Recognition of a Halanaerobium glutaredoxin by a nanobody

The target is a glutaredoxin from Halanaerobium, or possibly one domain of it. The binder is a nanobody, numbered sequentially along its chain, as is the target.

Target sequence: MSLIGKIKNMINQKKIIYSSEVCSDCQLAEKFFKNNKIDIEIKHIENQENRKELKKRHGKVLVPTIILGNDKFIGFEQNKDMIKKKLNL

Starting nanobody: QVQLVETGGGLVQAGGSLRLSCAASGSVSSIAYMGWFRQAPGKEREFVATINWSSGSTYYADSVKGRFTISRDNGKNMVYLQMHSLKPEDTAIYYCAAIGRGSTVFAEDYDYWGQGTQVTVSS

Computed backbone of the complex, before any changes:
């Protein structure tokens, strides 16, 4: 597999949502991913390591922060159409 | 470019009630969440409550659940904190805050802040 192919595979496989019970938009996002059978890693910021990771990578502990390959979305409902497009939905 | 002004603070006896108001002006269409924080002398600023500006969904710190209610009036660009069953431990400067995207209970992540209003609860 070429270097470009390896990079594309890594990008296509990366799906993470930083989430919290504190926000309704987060719960809507989690339900959306479940209903569409999207395999996404859920990292709740109630866990301190997830908070530290999010702050280190993005400077702020904002939820939901949704990582789909190279794309980052802060907020679910305001980005829903773009997220659907990224996921081929 | 959002300005926030709190009003309604004052002196109240324990067990009493008080309603704080926060008027938002400027680029208010960019607000996603508004919240209340408080800071007692010698303590760090702590989360009190937050409300989703468009949906009205709310979240509260455990220490105020059942006693405080956050609400909004989008037509007047106002957020309120109705406080009941006040305790001396609620004595603090109360701050209104706003954020343009995402949600958080951590003060350092809010973009806009009011100057604060003093609430003093005497026994």

The site centers on a target loop running through Lys60, Val61, Leu62 and Val63, with Val22, Arg51, Lys55 and Ile74 around it. The nanobody engages it mainly through CDR3, while Tyr59 of CDR2 rests on target Val22. All structures and binding effects described here are computed, not measured.

1. S55R with I99V is likely a major setback. Binder Ser55 in CDR2 only grazes target Ser24, and Ile99 in CDR3 only grazes Leu62. The pair adds a long cationic side chain and trims a hydrophobic one. The variant has no reliably modelled pose, and those faint contacts do not explain the loss.

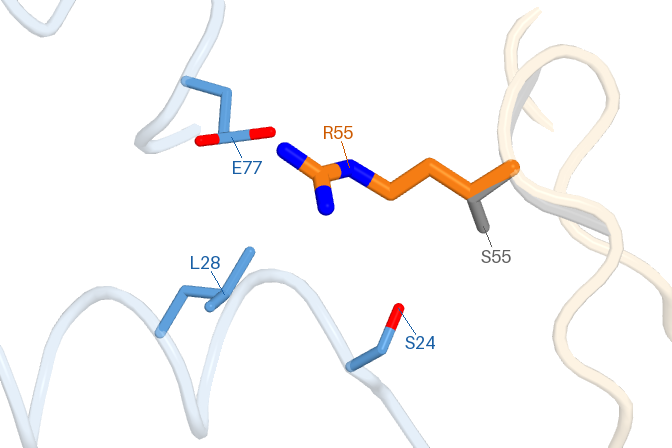
S55R, laid onto the earlier design's pose, near target Ser24, Leu28 and Glu77, with the old side chain gray, the new one orange and target residues blue. The close-ups each come from a single predicted structure, whose polar contacts are dashed; the description keeps to bonds found in a majority of the models.

2. The CDR3 mutations R101Q and S103F greatly boost predicted affinity. Binder Gln101 lies against target Ile74, as the arginine does. Phe103 keeps the serine's backbone hydrogen bond to Val63 and adds packing against Val22, Cys23 and Val63, while binder Asp109 gains a salt bridge to Lys55. A ring covering this nonpolar patch plausibly drives the gain, though removing the charge at 101 may contribute. This variant becomes the working design.

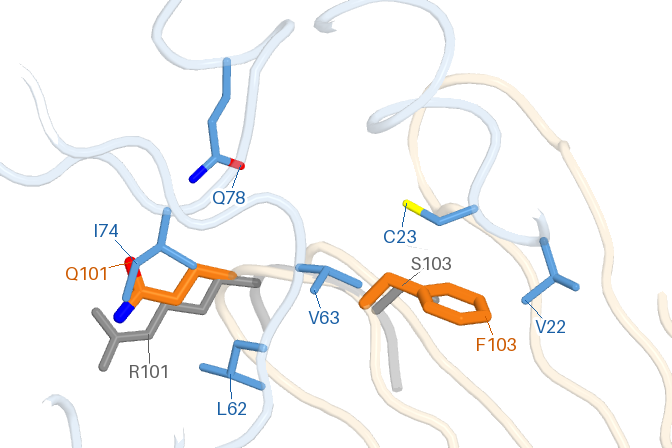
S103F and R101Q with target Val22, Cys23, Val63 and Ile74.

3. The variant with Y59F and F103L has a far lower predicted affinity than the working design. Binder Tyr59 and Phe103 both lean on target Val22; one loses its hydroxyl, the other its ring. No dependable pose emerges, so hydrophobic character alone seems insufficient at this pair of positions.

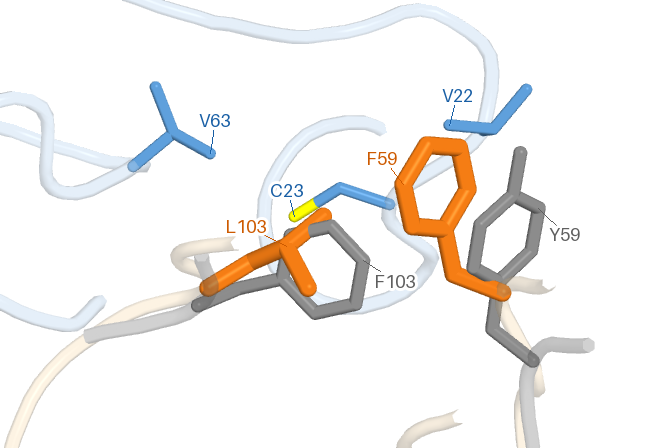
F103L and Y59F beside target Val22, Cys23 and Val63.

4. The expectation is that Y33L, S57N, F103P and F106Y together weaken binding severely. Binder Tyr33 and Ser57 make only glancing contacts, whereas Phe106 lies against target Arg51 and Val61. Proline at 103 removes the ring and the backbone NH, which could cost both the packing and the hydrogen bond to Val63. With four mutations and an uncertain pose, that remains an inference.

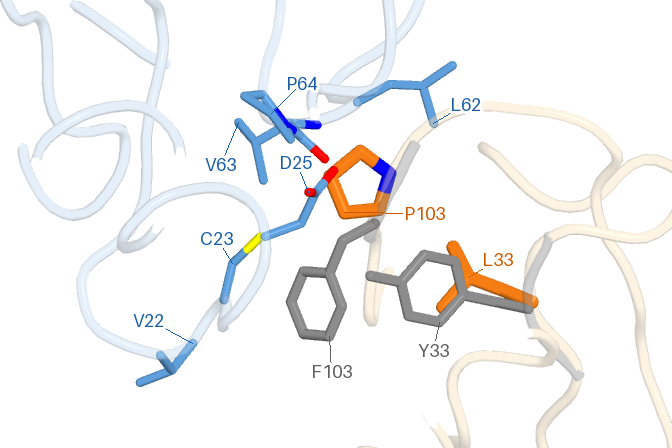
F103P and Y33L, laid onto the earlier design's pose, near target Val22, Cys23, Asp25 and Val63.

5. Introduced into the binder, A32T, Y59T, F103I and D109E give a badly compromised predicted affinity. Binder Ala32 is peripheral, and glutamate preserves the charge with which Asp109 meets target Lys55. The likelier cause is replacing both rings on target Val22 with short, branched side chains, although the model offers no settled pose to check.

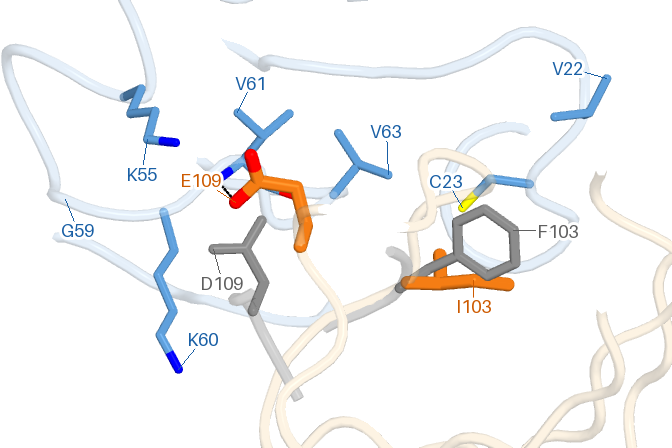
F103I and D109E with target Val22, Cys23, Val63, Lys55 and Lys60.

6. When Y33N and G100L enter the working design, predicted binding improves. Binder Tyr33 in CDR1 only brushes target Asp25, and Gly100 in CDR3 only brushes Gln78; neither replacement holds a steady contact. Binder Asp109 does gain packing against Val61. The benefit may be indirect, perhaps because leucine restricts a loop that glycine leaves flexible. Both mutations are carried forward.

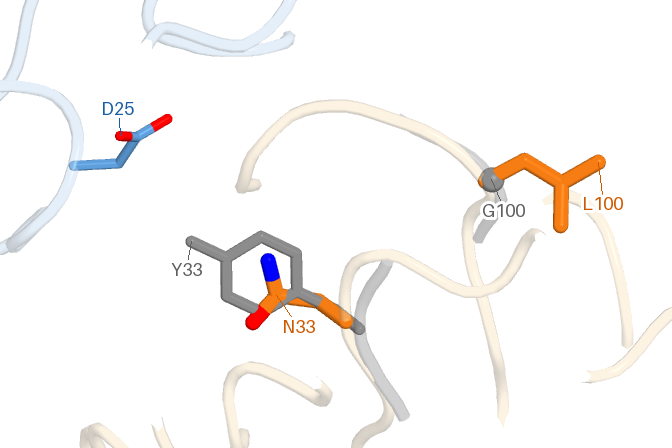
Y33N and G100L near target Asp25.

7. The combination of L100V, G102S, F106W and D109M is likely a large step backward. Methionine cannot reproduce the salt bridge from binder Asp109 to target Lys55. Tryptophan adds bulk against Arg51 and Val61, and serine adds a side chain where Gly102 skims Val63 and Ile74. Any of these could matter, and the pose is unresolved.

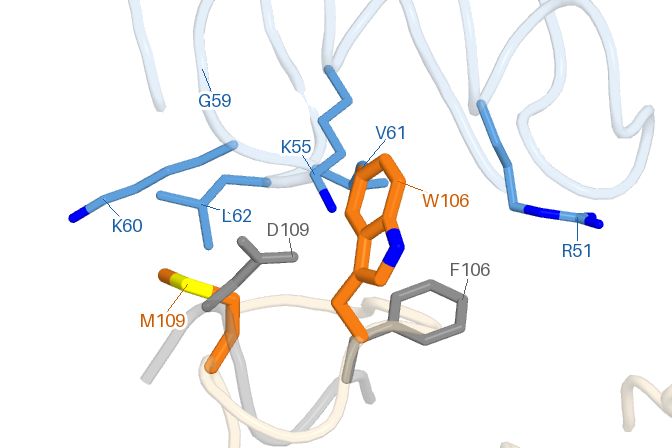
D109M and F106W with target Arg51, Lys55, Lys60 and Val61.

8. The F103Y and D109N mutations sharply compromise predicted affinity. Binder Tyr103 keeps all the phenylalanine's contacts but brings a hydroxyl to a nonpolar patch. Asn109 retains the hydrogen bond to the target Val61 backbone and the packing on Lys60, but trades Val61 packing for Leu62 and loses the Lys55 salt bridge. The missing charge and the added hydroxyl may both carry a cost.

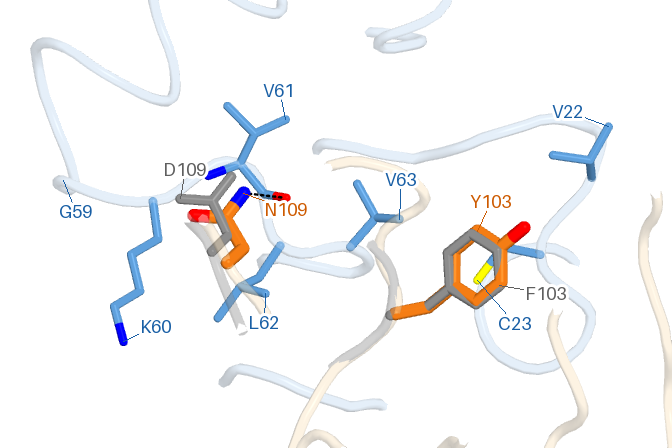
F103Y and D109N with target Val22, Cys23, Lys60, Val61, Leu62 and Val63.

9. For the variant carrying S57A, Y59L, Q101L and F106I, computed affinity is much lower. The pose shifts: binder Leu101 leaves target Ile74, Ile106 keeps Val61 but loses Arg51, and Ala57 merely grazes Val22. Binder Asp109 loses its Val61 packing, and Asp111 its salt bridge to Lys60. New contacts, from Leu59 to Glu46 and from Phe103 to Ser20 and Ile45, apparently do not compensate.

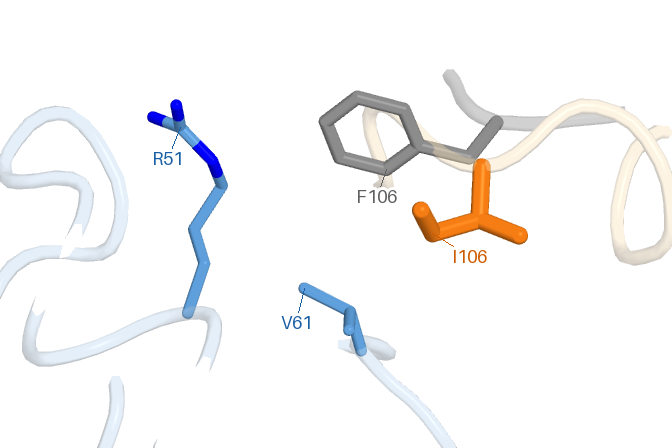
F106I beside target Arg51 and Val61.

10. The prediction is that S55R, S57Y, I99V and D109E together strengthen binding. In CDR2, Arg55 forms a salt bridge with target Glu77, and Tyr57 packs against Ser24 and Leu28, where the serines offer little. Val99 still only grazes Leu62. Glu109 preserves the aspartate's contacts, although binder Glu108 loses its bridge to Lys55. The broader CDR2 footprint is the probable source of the gain, and all four mutations join the working design. S55R and I99V also make up variant 1, so their effect appears to depend on the surrounding sequence.

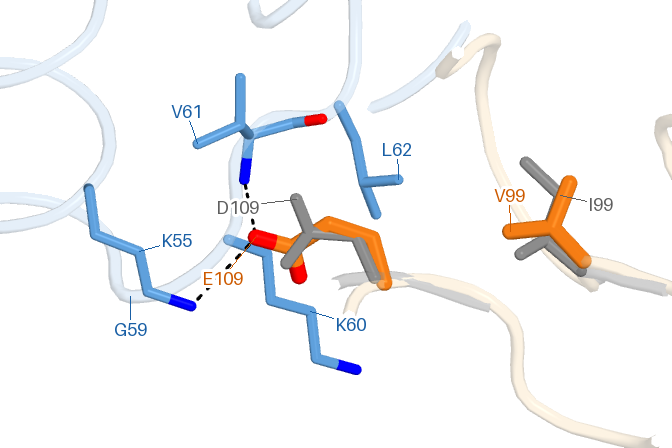
D109E and I99V with target Lys55, Lys60, Val61 and Leu62.

11. Placed in the binder, Q101R and E109V give a greatly reduced predicted affinity. Valine lacks the carboxylate that lets binder Glu109 pair with target Lys55, and arginine restores a positive charge beside nonpolar Ile74. Both make CDR3 more positive against a site rich in basic residues, which may be why no credible pose is found.

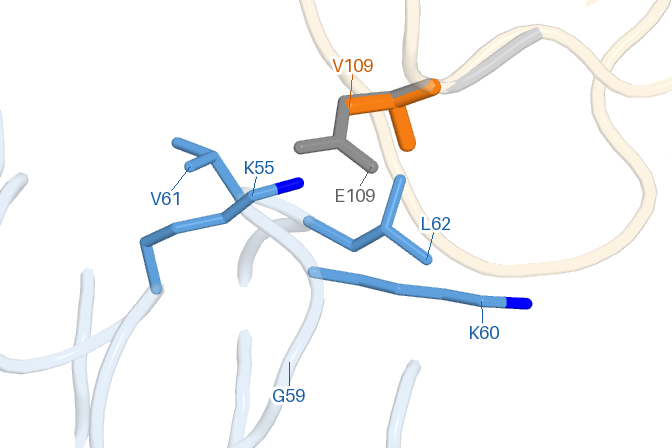
E109V, laid onto the earlier design's pose, near target Lys55, Lys60 and Val61.

12. When R55Y, G102N, F103Y and F106M are introduced, predicted binding is drastically weakened. The binder gives up the charge that pairs with target Glu77 and the ring against Arg51 and Val61, while adding polar groups near Val63. Without a trustworthy pose, these effects cannot be separated.

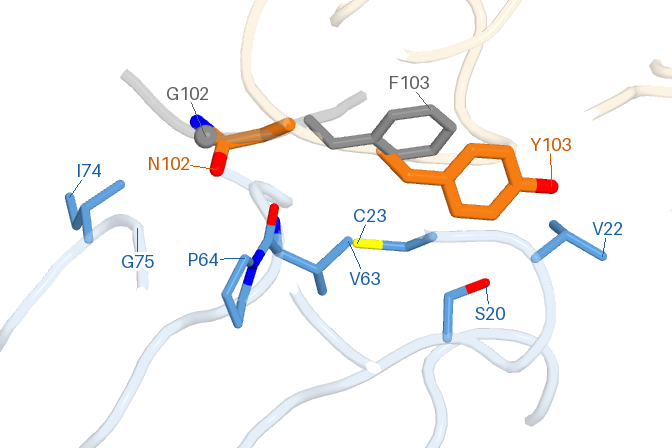
F103Y and G102N with target Val22, Cys23, Val63 and Ile74.

13. Q101R with F103Y is likely a substantial setback. Binder Arg101 still packs against target Ile74. Tyr103 keeps Cys23 and Val63, including the backbone hydrogen bond, but loses Val22. So small a change in contacts hardly explains the loss; the cost of bringing a charge and a hydroxyl to nonpolar surfaces may account for more.

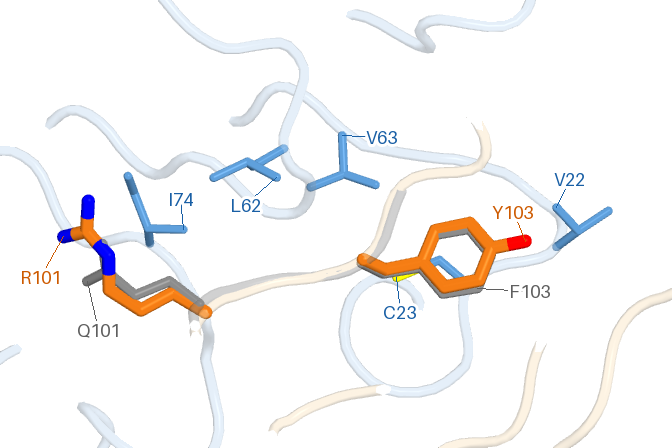
Q101R and F103Y with target Val22, Cys23, Val63 and Ile74.

14. The V99L and F103Y mutations compromise predicted affinity. Binder Leu99 packs against target Leu62, which valine hardly reaches, while Tyr103 again loses Val22. The decline is milder than in variant 13, suggesting that Arg101 adds a penalty there, that Leu99 offsets part of one here, or both.

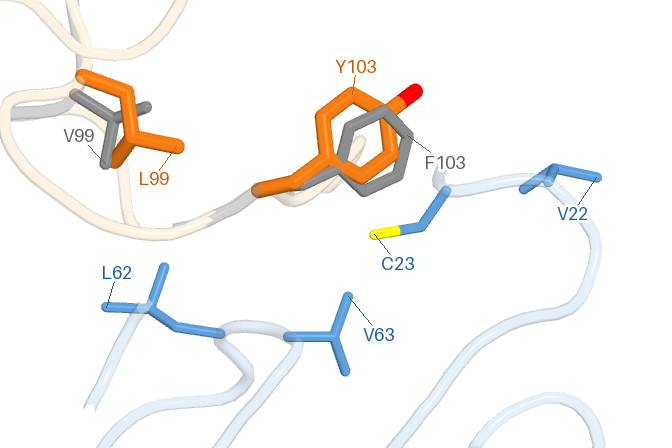
F103Y and V99L with target Val22, Cys23, Leu62 and Val63.

15. The variant with F103M and F106R has a far lower modelled affinity. The pose shifts, and flexible Met103 retains target Cys23 and Val63 but not Val22. Binder Arg106 still packs against Val61, yet now holds a positive charge close to target Arg51. Repulsion and reduced nonpolar coverage probably both contribute.

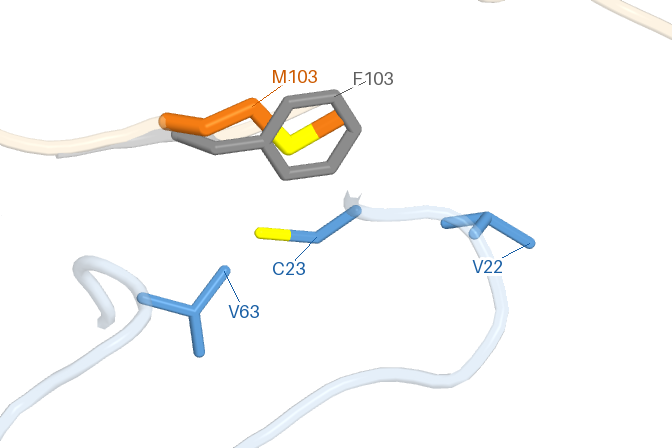
F103M beside target Val22, Cys23 and Val63.

16. R55Q and Y59I are expected to weaken binding considerably. Neutral Gln55 loses the salt bridge to target Glu77 and finds no lasting partner. Ile59 only skims Val22 and Cys23, and binder Phe103, though unchanged, also loses Val22. This suggests that Tyr59 helps seat the neighboring ring.

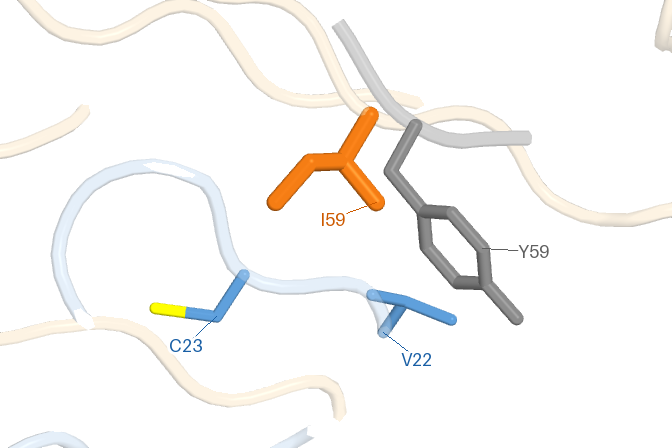
Y59I beside target Val22 and Cys23.

17. Introduced into the binder, Y57N and T104V give a severely compromised predicted affinity. Asparagine removes the ring that covers target Ser24 and Leu28. Valine resembles binder Thr104 in shape and might still meet Leu62, but has no hydroxyl to hydrogen-bond with the Val61 backbone. The pose is too uncertain to show which loss matters more.

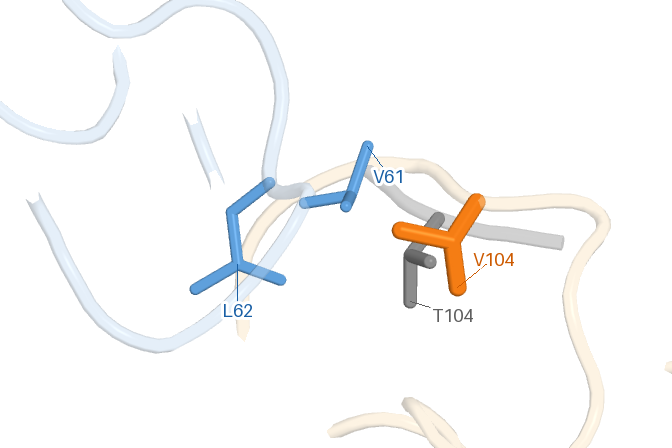
T104V beside target Val61 and Leu62.

The best design overall is variant 10, which has a confidently modelled interface and is predicted to bind far better than the starting nanobody. It carries Y33N, S55R, S57Y, I99V, G100L, R101Q, S103F and D109E.

Final nanobody: QVQLVETGGGLVQAGGSLRLSCAASGSVSSIANMGWFRQAPGKEREFVATINWSRGYTYYADSVKGRFTISRDNGKNMVYLQMHSLKPEDTAIYYCAAVLQGFTVFAEEYDYWGQGTQVTVSS

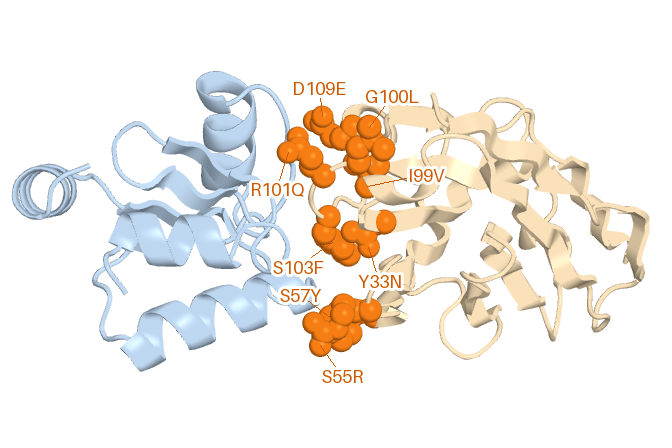
The final complex, with the target pale blue, the binder pale orange and the side chains that differ from the start as orange spheres.

The predictions favor a binder that hydrogen-bonds to the target's loop backbone and covers the nonpolar surfaces beside it. In CDR3, this means phenylalanine at 103 against target Val22, Cys23 and Val63, threonine at 104 for the Val61 backbone, and phenylalanine at 106 against Arg51 and Val61. Position 109 calls for an acid, aspartate or glutamate, to meet Lys55, and neutral glutamine suits 101 beside Ile74. In CDR2, the favored residues are tyrosine at 59 on target Val22, tyrosine at 57 on Ser24 and Leu28, and, with the rest of this interface in place, arginine at 55 facing Glu77.

The predictions disfavor giving up the rings at 57, 59, 103 and 106, removing the acid at 109 or the hydroxyl at 104, and placing positive charge at 101 or 106. Every variant that replaces Phe103 fares worse, even with tyrosine. Because each variant changes several residues at once, these preferences are inferred from recurring patterns and contacts, and none is established for a single mutation alone.